# Reviewing a minibinder for a DUF433 domain-containing protein

The binder covers a long helical surface of a bacterial DUF433 domain-containing protein, where leucines and a phenylalanine lie among arginines, and a more polar patch of loops and helices.

Target sequence: MDSDKELPELPACTSQGVWRLAGTRVSLDSVIYSFLDGATPEEICQDFSSLSLAQVYAAIAYYLPHRDKVDAYLKTQEQTVETLRQELRIRHRDFLRDLRQRLLAHRQSPTPV

Starting binder, 66 residues in three helices: MSKAERRRRFRRLFPGFDDGPVSLPRRPDPSLPVDDQLEFALDYAVRLSLHGDPFDPDAVRRYYLR

Computed backbone of the complex, before any changes:
């Protein structure tokens, strides 16, 4: 680990435990899920404009030999997201109830001809 | 709706959501079931929280009901 990081394309872990591609806000999760859904690295770059093609290939090249580690990470992230989602649902329950009622009223509004 | 299908629909509504700053939500397709529209609002709030960004419920309400 000298003064040169010769592989800046590799994912970096944030202080919040999210692995992101270095220098971007794009999560490793997003790249790997797109890859597993059948997207090519070139298509992934089109979908995530801040990524270089080298970063996308590096993420996939890291994933394939480390599937057990990355899959465990992805599963942990899904659980963390689901827990946070439930916390936010409770925190904002009055807002969500109000929004539901307003959206239902919008759906039943008379439609202009 | 499966997790994978929800991710694909979210990407269509919010292209580049994971990639760039999103100061305001995009309005979801109004033809979606109301519960699905609420789930997108929660997904937006979750994404903001993971990035350390503030969530503004009044902005979401304004965009959903325009």
């Amino acid at each position: 680990m000298d003064s040169d990081k010769e592989l800046p394309e590799l994912p970096a872990c944030t202080s919040q435990g999210v692995w992101r591609l270095a220098g971007t806000r794009v999560s490793l999760d997003s790249v790997i899920y797109s890859f597993l859904d059948g997207a090519t690295p070139e298509e992934i770059c089109q979908d995530f404009s801040s990524l270089s093609l080298a970063q996308v290939y590096a993420a996939i090249a890291y994933y394939l030999p480390h599937r057990d580690k990355v899959d465990a990470y992805l599963k942990t992230q899904e659980q963390t997201v689901e827990t946070l989602r439930q916390e936010l649902r409770i925190r904002h329950r009055d807002f969500l109830r109000d929004l539901r009622q307003r959206l239902l009223a919008h759906r039943q509004s008379p439609t202009p001809v | 709706m499966s997790k994978a299908e929800r991710r694909r629909r979210f990407r269509r509504l919010f292209p580049g959501f994971d990639d760039g700053p999103v100061s305001l939500p995009r309005r979801p397709d109004p033809s979606l079931p109301v519960d699905d529209q609420l789930e997108f609002a929660l997904d937006y709030a979750v994404r903001l929280s993971l990035h350390g960004d503030p969530f503004d419920p009044d902005a979401v309400r304004r965009y959903y009901l325009r």

All structures and binding effects here are computed, not measured. Each candidate modifies the best design so far, and its changes carry forward only where stated. Residues belong to the binder unless marked as the target's.

## S31R and L65D

Ser31 grazes target Arg107, and Leu65 rests against target Arg102, Leu103 and His106. With these changes, the binder ends up with about the same predicted binding. Asp65 forms a salt bridge with target Arg102, perhaps offsetting the lost packing.

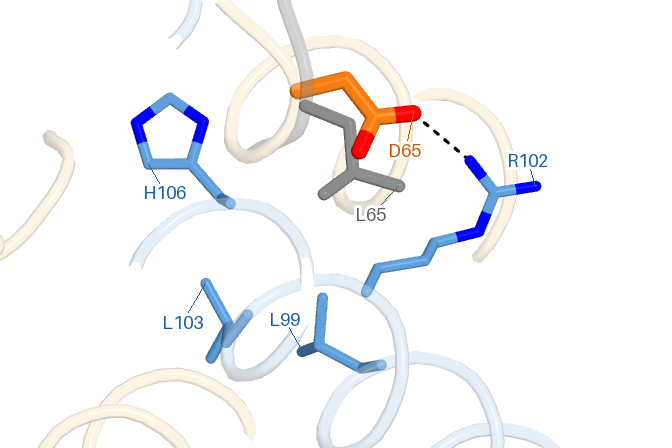
L65D (old side chain gray, new orange) beside target Leu99, Arg102, Leu103 and His106 (blue). Only one of the repeated predictions is pictured each time, with dashes for its possible hydrogen bonds; a bond that most other predictions lack is treated as absent in the text.

## P21A and D43R

Pro21, in a loop, brushes target Arg25; Asp43, in helix 2, pairs with target Arg85. With both changes in place, the binder is predicted to outbind the starting design, and they carry forward.

The contacts do not readily explain this: Ala21 has no steady partner, and Arg43 puts like charge near target Arg85. Shifted packing along helix 1 may contribute.

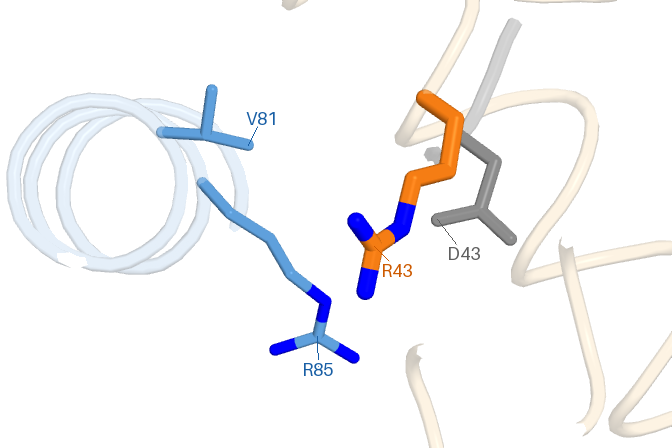
D43R beside target Val81 and Arg85.

## P15R, D29S, D35E and R66Q

Pro15, in helix 1, touches target Asp47, and Asp35 pairs with target Arg100; loop residues Asp29 and Arg66 lack steady partners. Against the best design so far, the predicted advantage goes to the candidate, and all four changes carry forward.

Arg15 gains a salt bridge with target Asp47 and packing against target Phe48, while Glu35 keeps its pairing. Arginine plausibly suits this acidic, aromatic patch, though its effect is not isolated.

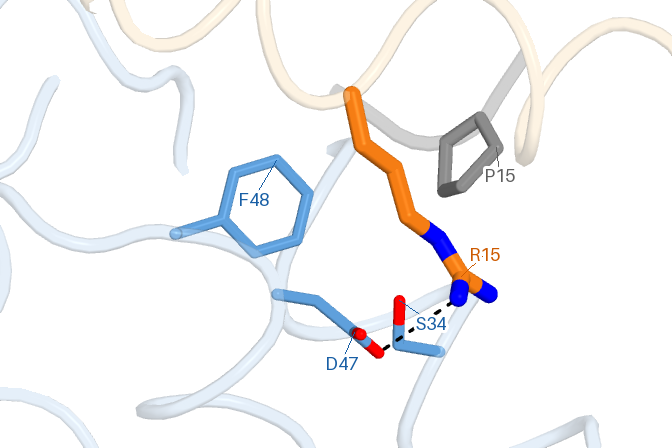
P15R beside target Ser34, Asp47 and Phe48.

## R11V, D19E, H51Q and P57I

Arg11 pairs with target Asp37, Asp19 hydrogen-bonds to target Ser49 and Ser50, His51 touches target Arg25, and Pro57 meets target Phe95. If these changes are introduced, the computed verdict is severely impaired binding. No reliable bound structure emerges, leaving the cause unclear.

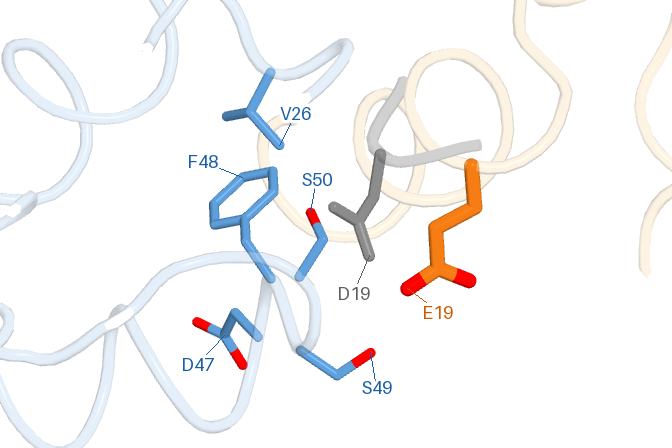
D19E beside target Val26, Phe48, Ser49 and Ser50.

## D19N and L32V

Asp19 bonds to the target's Ser49–Ser50 loop, and Leu32's backbone to target Arg107. Introducing these changes is expected to lower binding. Val32 keeps the backbone bond, but Asn19 loses its hydrogen bonds, suggesting that this serine loop prefers a charged acceptor.

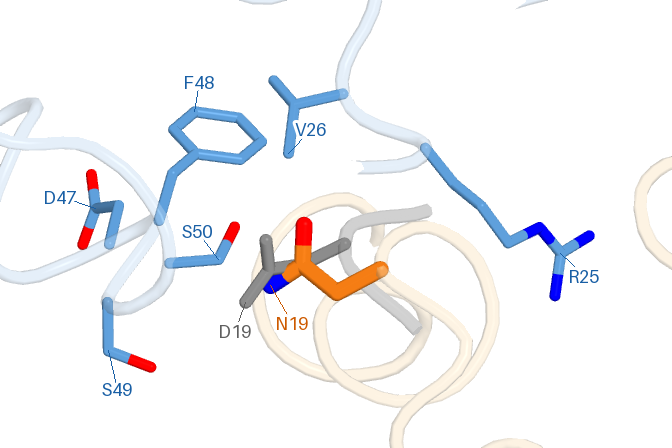
D19N beside target Phe48, Ser49 and Ser50.

## V34I and L38V

In helix 2, Val34 and Leu38 both lie against target Arg100 and Leu103. The binder bearing these changes is predicted to stick about as well as the best design so far. Ile34 additionally reaches target Arg107, and Val38 touches target Leu96 and Arg100. This surface seems to tolerate modest aliphatic swaps.

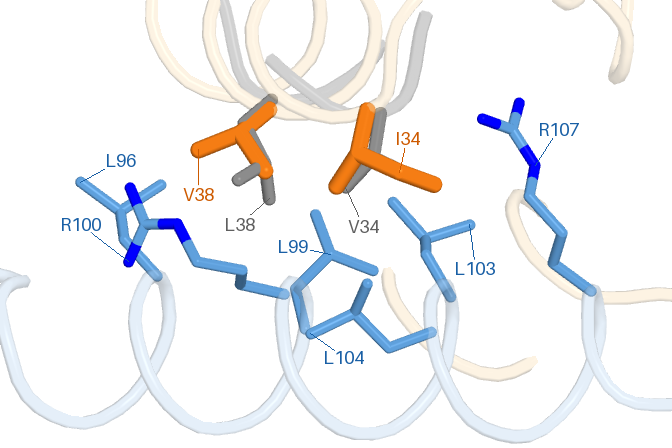
V34I and L38V beside target Leu96, Arg100, Leu103 and Arg107.

## R8A and E39W

Arg8 leans on target Asp37, and Glu39 pairs with target Arg85. This candidate ends up with far worse predicted binding and no dependable placement. Both changes remove a charge complementary to the target, so either could be responsible.

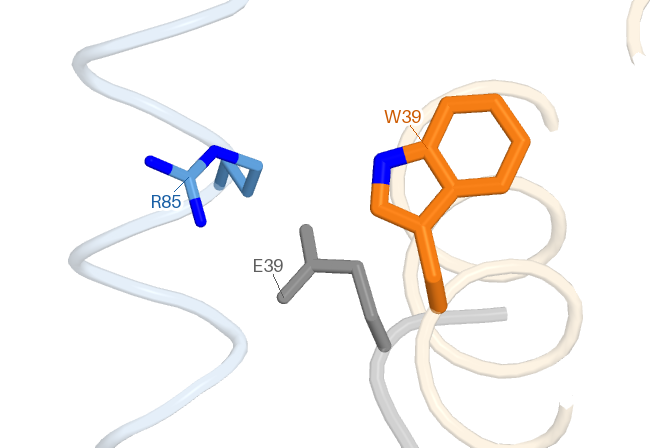
E39W beside target Arg85.

## P33D, A45L, R61F and L65F

Pro33 skims target Arg107, and Ala45 target Leu88. In helix 3, Arg61 pairs with target Asp98, while Leu65 meets target Leu99 and Arg102. With these changes in place, modelled binding roughly matches the best design so far.

Leu45 reaches target His92, and the phenylalanines spread between target Phe95 and His106. Added packing may balance the lost salt bridge.

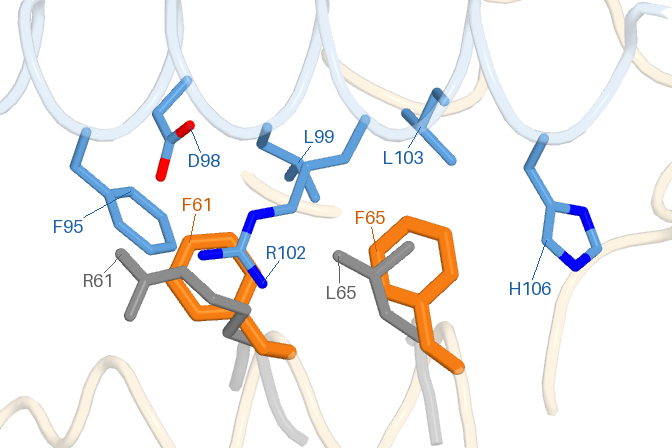
R61F and L65F beside target Phe95, Asp98, Leu99 and Arg102.

## D19E and L50W

Asp19 holds the target's serine loop, and Leu50 sits against target Leu84. In predicted binding, the best design so far has a large advantage. Glu19 keeps the hydrogen bonds but loses target Val26, while Trp50 moves to target Val81. Either larger side chain may fit poorly.

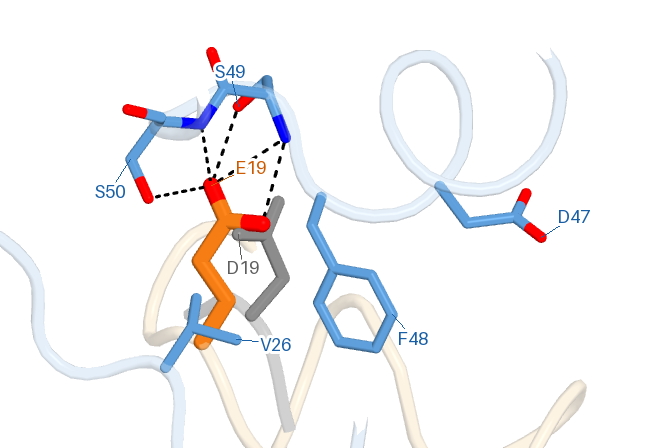
D19E beside target Val26, Phe48, Ser49 and Ser50.

## R15V, V46E, P57Y and V60I

Arg15 pairs with target Asp47, Val46 nestles against target Leu84, Arg85 and Leu88, and Pro57 and Val60 touch target Phe95. The computed verdict on these changes is a large impairment, with no trustworthy bound arrangement. Removing a salt bridge and placing charge among leucines are both plausible causes.

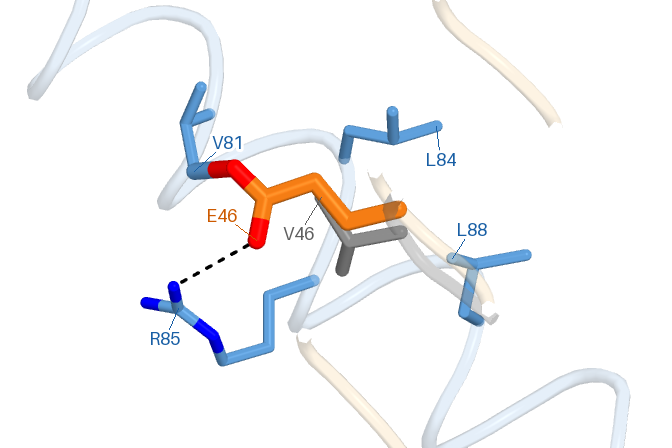
V46E beside target Leu84, Arg85 and Leu88.

## D19V and L38W

Asp19 bonds to the target's serine loop; Leu38 contacts target Leu99, Arg100 and Leu103. Introducing this pair is predicted to lower binding sharply. Trp38 finds target Leu96 and Arg100, but Val19 has no steady contact. Its side chain cannot hydrogen-bond, a likely cost, although tryptophan's bulk may also matter.

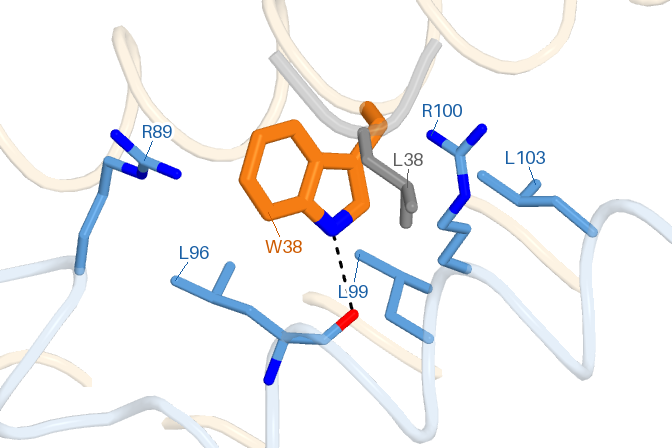
L38W beside target Leu96, Leu99, Arg100 and Leu103.

## F17W, Q37R, E39D and R61K

Phe17's backbone bonds to target Arg25, Gln37 touches target Leu103, and Glu39 and Arg61 pair with target Arg85 and Asp98, respectively. This candidate is expected to stick less well than the best design so far. Those contacts survive, but Pro30 and Leu32 lose their backbone bonds to target Arg107, suggesting an indirect cost.

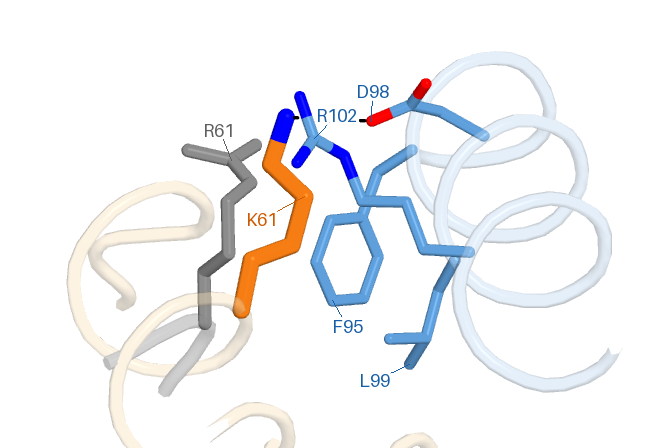
R61K beside target Phe95, Asp98 and Arg102.

## S31Y, H51Q, F55M and P57I

Ser31 grazes target Arg107, His51 meets target Arg25, and Phe55 and Pro57 share target Phe95. With these changes, predicted binding ends up far weaker.

Gln51 shifts to target Arg20, Met55 trades target Phe95 for Leu88, and Ile57 adds target His92. Unchanged Asp19 loses its bonds to the target backbone, so the disturbance may spread across the interface.

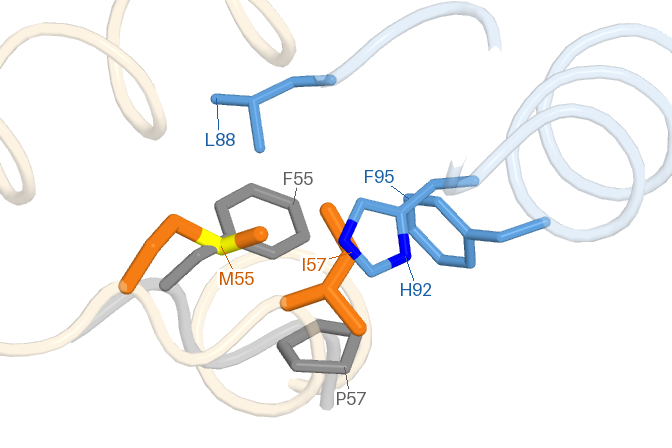
F55M and P57I beside target Leu88, His92 and Phe95, with the old binder superimposed on the new pose.

## E35G and Q37F

In helix 2, Glu35 pairs with target Arg100 and Gln37 touches target Leu103. With both replaced, the binder is predicted to underperform the best design so far. Phe37 keeps its contact, whereas Gly35 loses the salt bridge and may also loosen the helix.

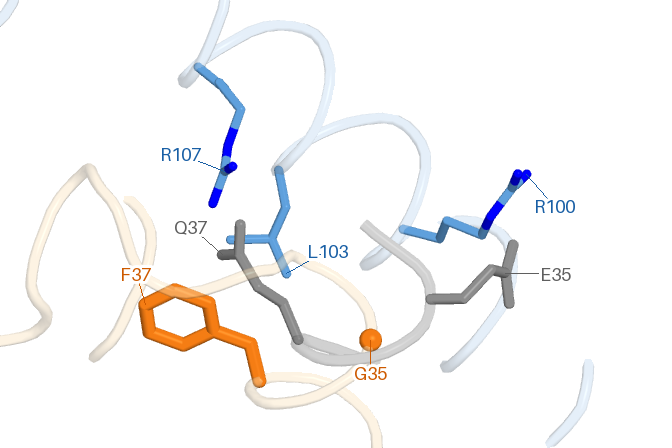
E35G and Q37F beside target Arg100, Leu103 and Arg107.

## D19N, E39D, P57R and R61Y

Asp19 engages the target's serine loop, Glu39 target Arg85, Pro57 target Phe95, and Arg61 target Asp98. The computed binding advantage goes to the best design so far. Arg57 and Tyr61 hydrogen-bond to target His92 and Asp98, respectively, but Asn19 again loses the serine bonds, possibly outweighing those additions.

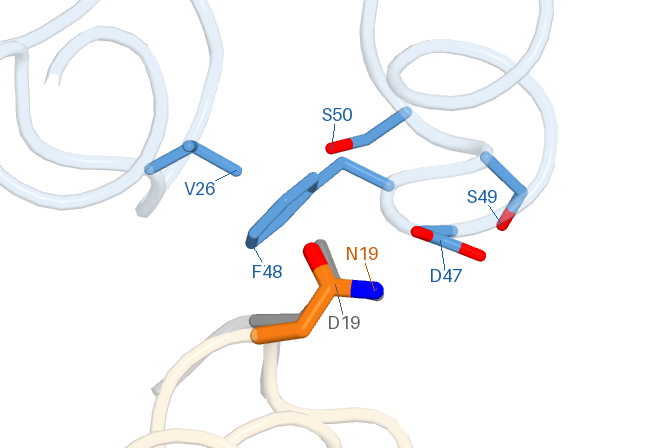
D19N beside target Phe48, Ser49 and Ser50.

## F17Q, H51E, P57M and V60M

Phe17 and His51 contact target Arg25, while Pro57 and Val60 rest on target Phe95. If all four change, the predicted verdict is much weaker binding.

Glu51 gains salt bridges with target Arg20 and Arg25, and both methionines retain target Phe95. However, Gln17 loses its backbone bond, and Arg15, Asp19 and Val46 each lose some packing, suggesting a poorer overall fit.

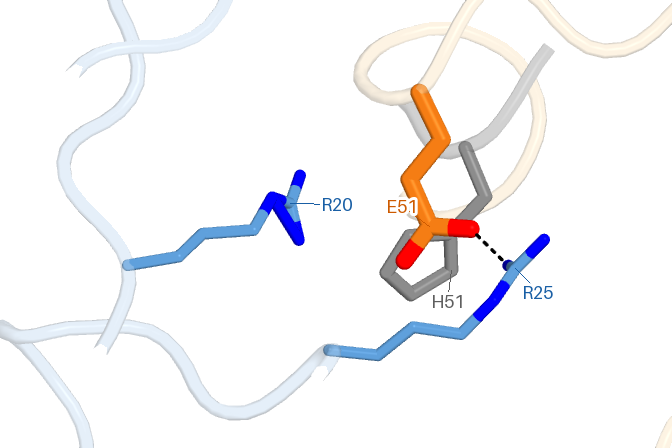
H51E beside target Arg20 and Arg25.

## P30I, Q37S, A45S and R61K

Pro30's backbone bonds to target Arg107, Gln37 meets target Leu103, Ala45 skims target Leu88, and Arg61 contacts target Phe95, Asp98 and Arg102. Introducing these changes is expected to reduce binding greatly. Ile30 and Ser37 keep only glancing contacts, and Lys61 leaves target Arg102. Several small losses may add up.

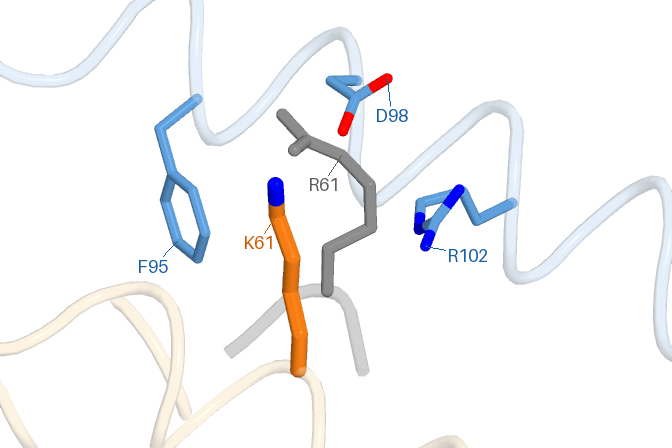
R61K beside target Phe95, Asp98 and Arg102.

## G20W, V34R, F55Q and L65I

Gly20 brushes target Arg25, Val34 sits against target Arg100, Leu103 and Leu104, Phe55 covers target His92 and Phe95, and Leu65 meets target Leu99 and Arg102. This candidate is predicted to stick far worse than the best design so far, and it cannot be placed reliably. Polar side chains at the hydrophobic positions 34 and 55 are plausible causes.

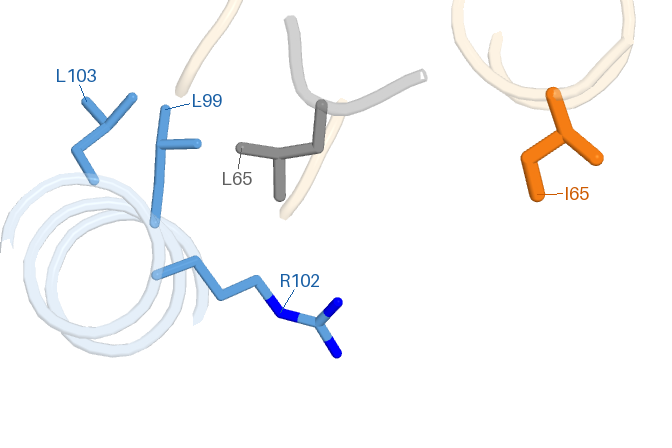
L65I beside target Leu99, Arg102 and Leu103, with the candidate superimposed on the earlier design's pose.

## The resulting design and what the target favors

The best design overall carries P15R, P21A, D29S, D35E, D43R and R66Q. It has a confidently modelled interface and is predicted to bind better than the start.

Final sequence: MSKAERRRRFRRLFRGFDDGAVSLPRRPSPSLPVEDQLEFALRYAVRLSLHGDPFDPDAVRRYYLQ

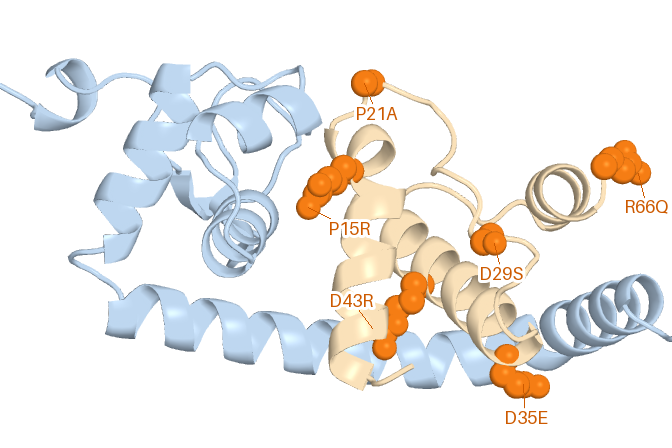
The final complex, with the target pale blue, the binder pale orange and side chains that differ from the start as orange spheres.

At the polar patch, the predictions favor Arg15 against target Asp47 and Phe48, Arg8 and Arg11 near target Asp37, and Asp19 on the target's serine loop. Every candidate replacing Asp19 fares worse, though each also carries other changes.

Along the helical surface, they favor aliphatic residues at binder positions 34, 38, 42, 46 and 50 against the target's leucines, with Phe55, Pro57 and Val60 around target Phe95. Glu35 and Glu39 complement target Arg100 and Arg85, and the backbone at positions 30 and 32 holds target Arg107. Position 65 appears more permissive, and Arg43 cautions against judging by charge alone.

The predictions argue against lengthening or neutralizing Asp19, putting polar groups on the central hydrophobic contacts, and removing the salt bridges of helices 1 and 2, although these effects come from combined changes. A new local contact seems worth little if the rest of the interface loosens around it.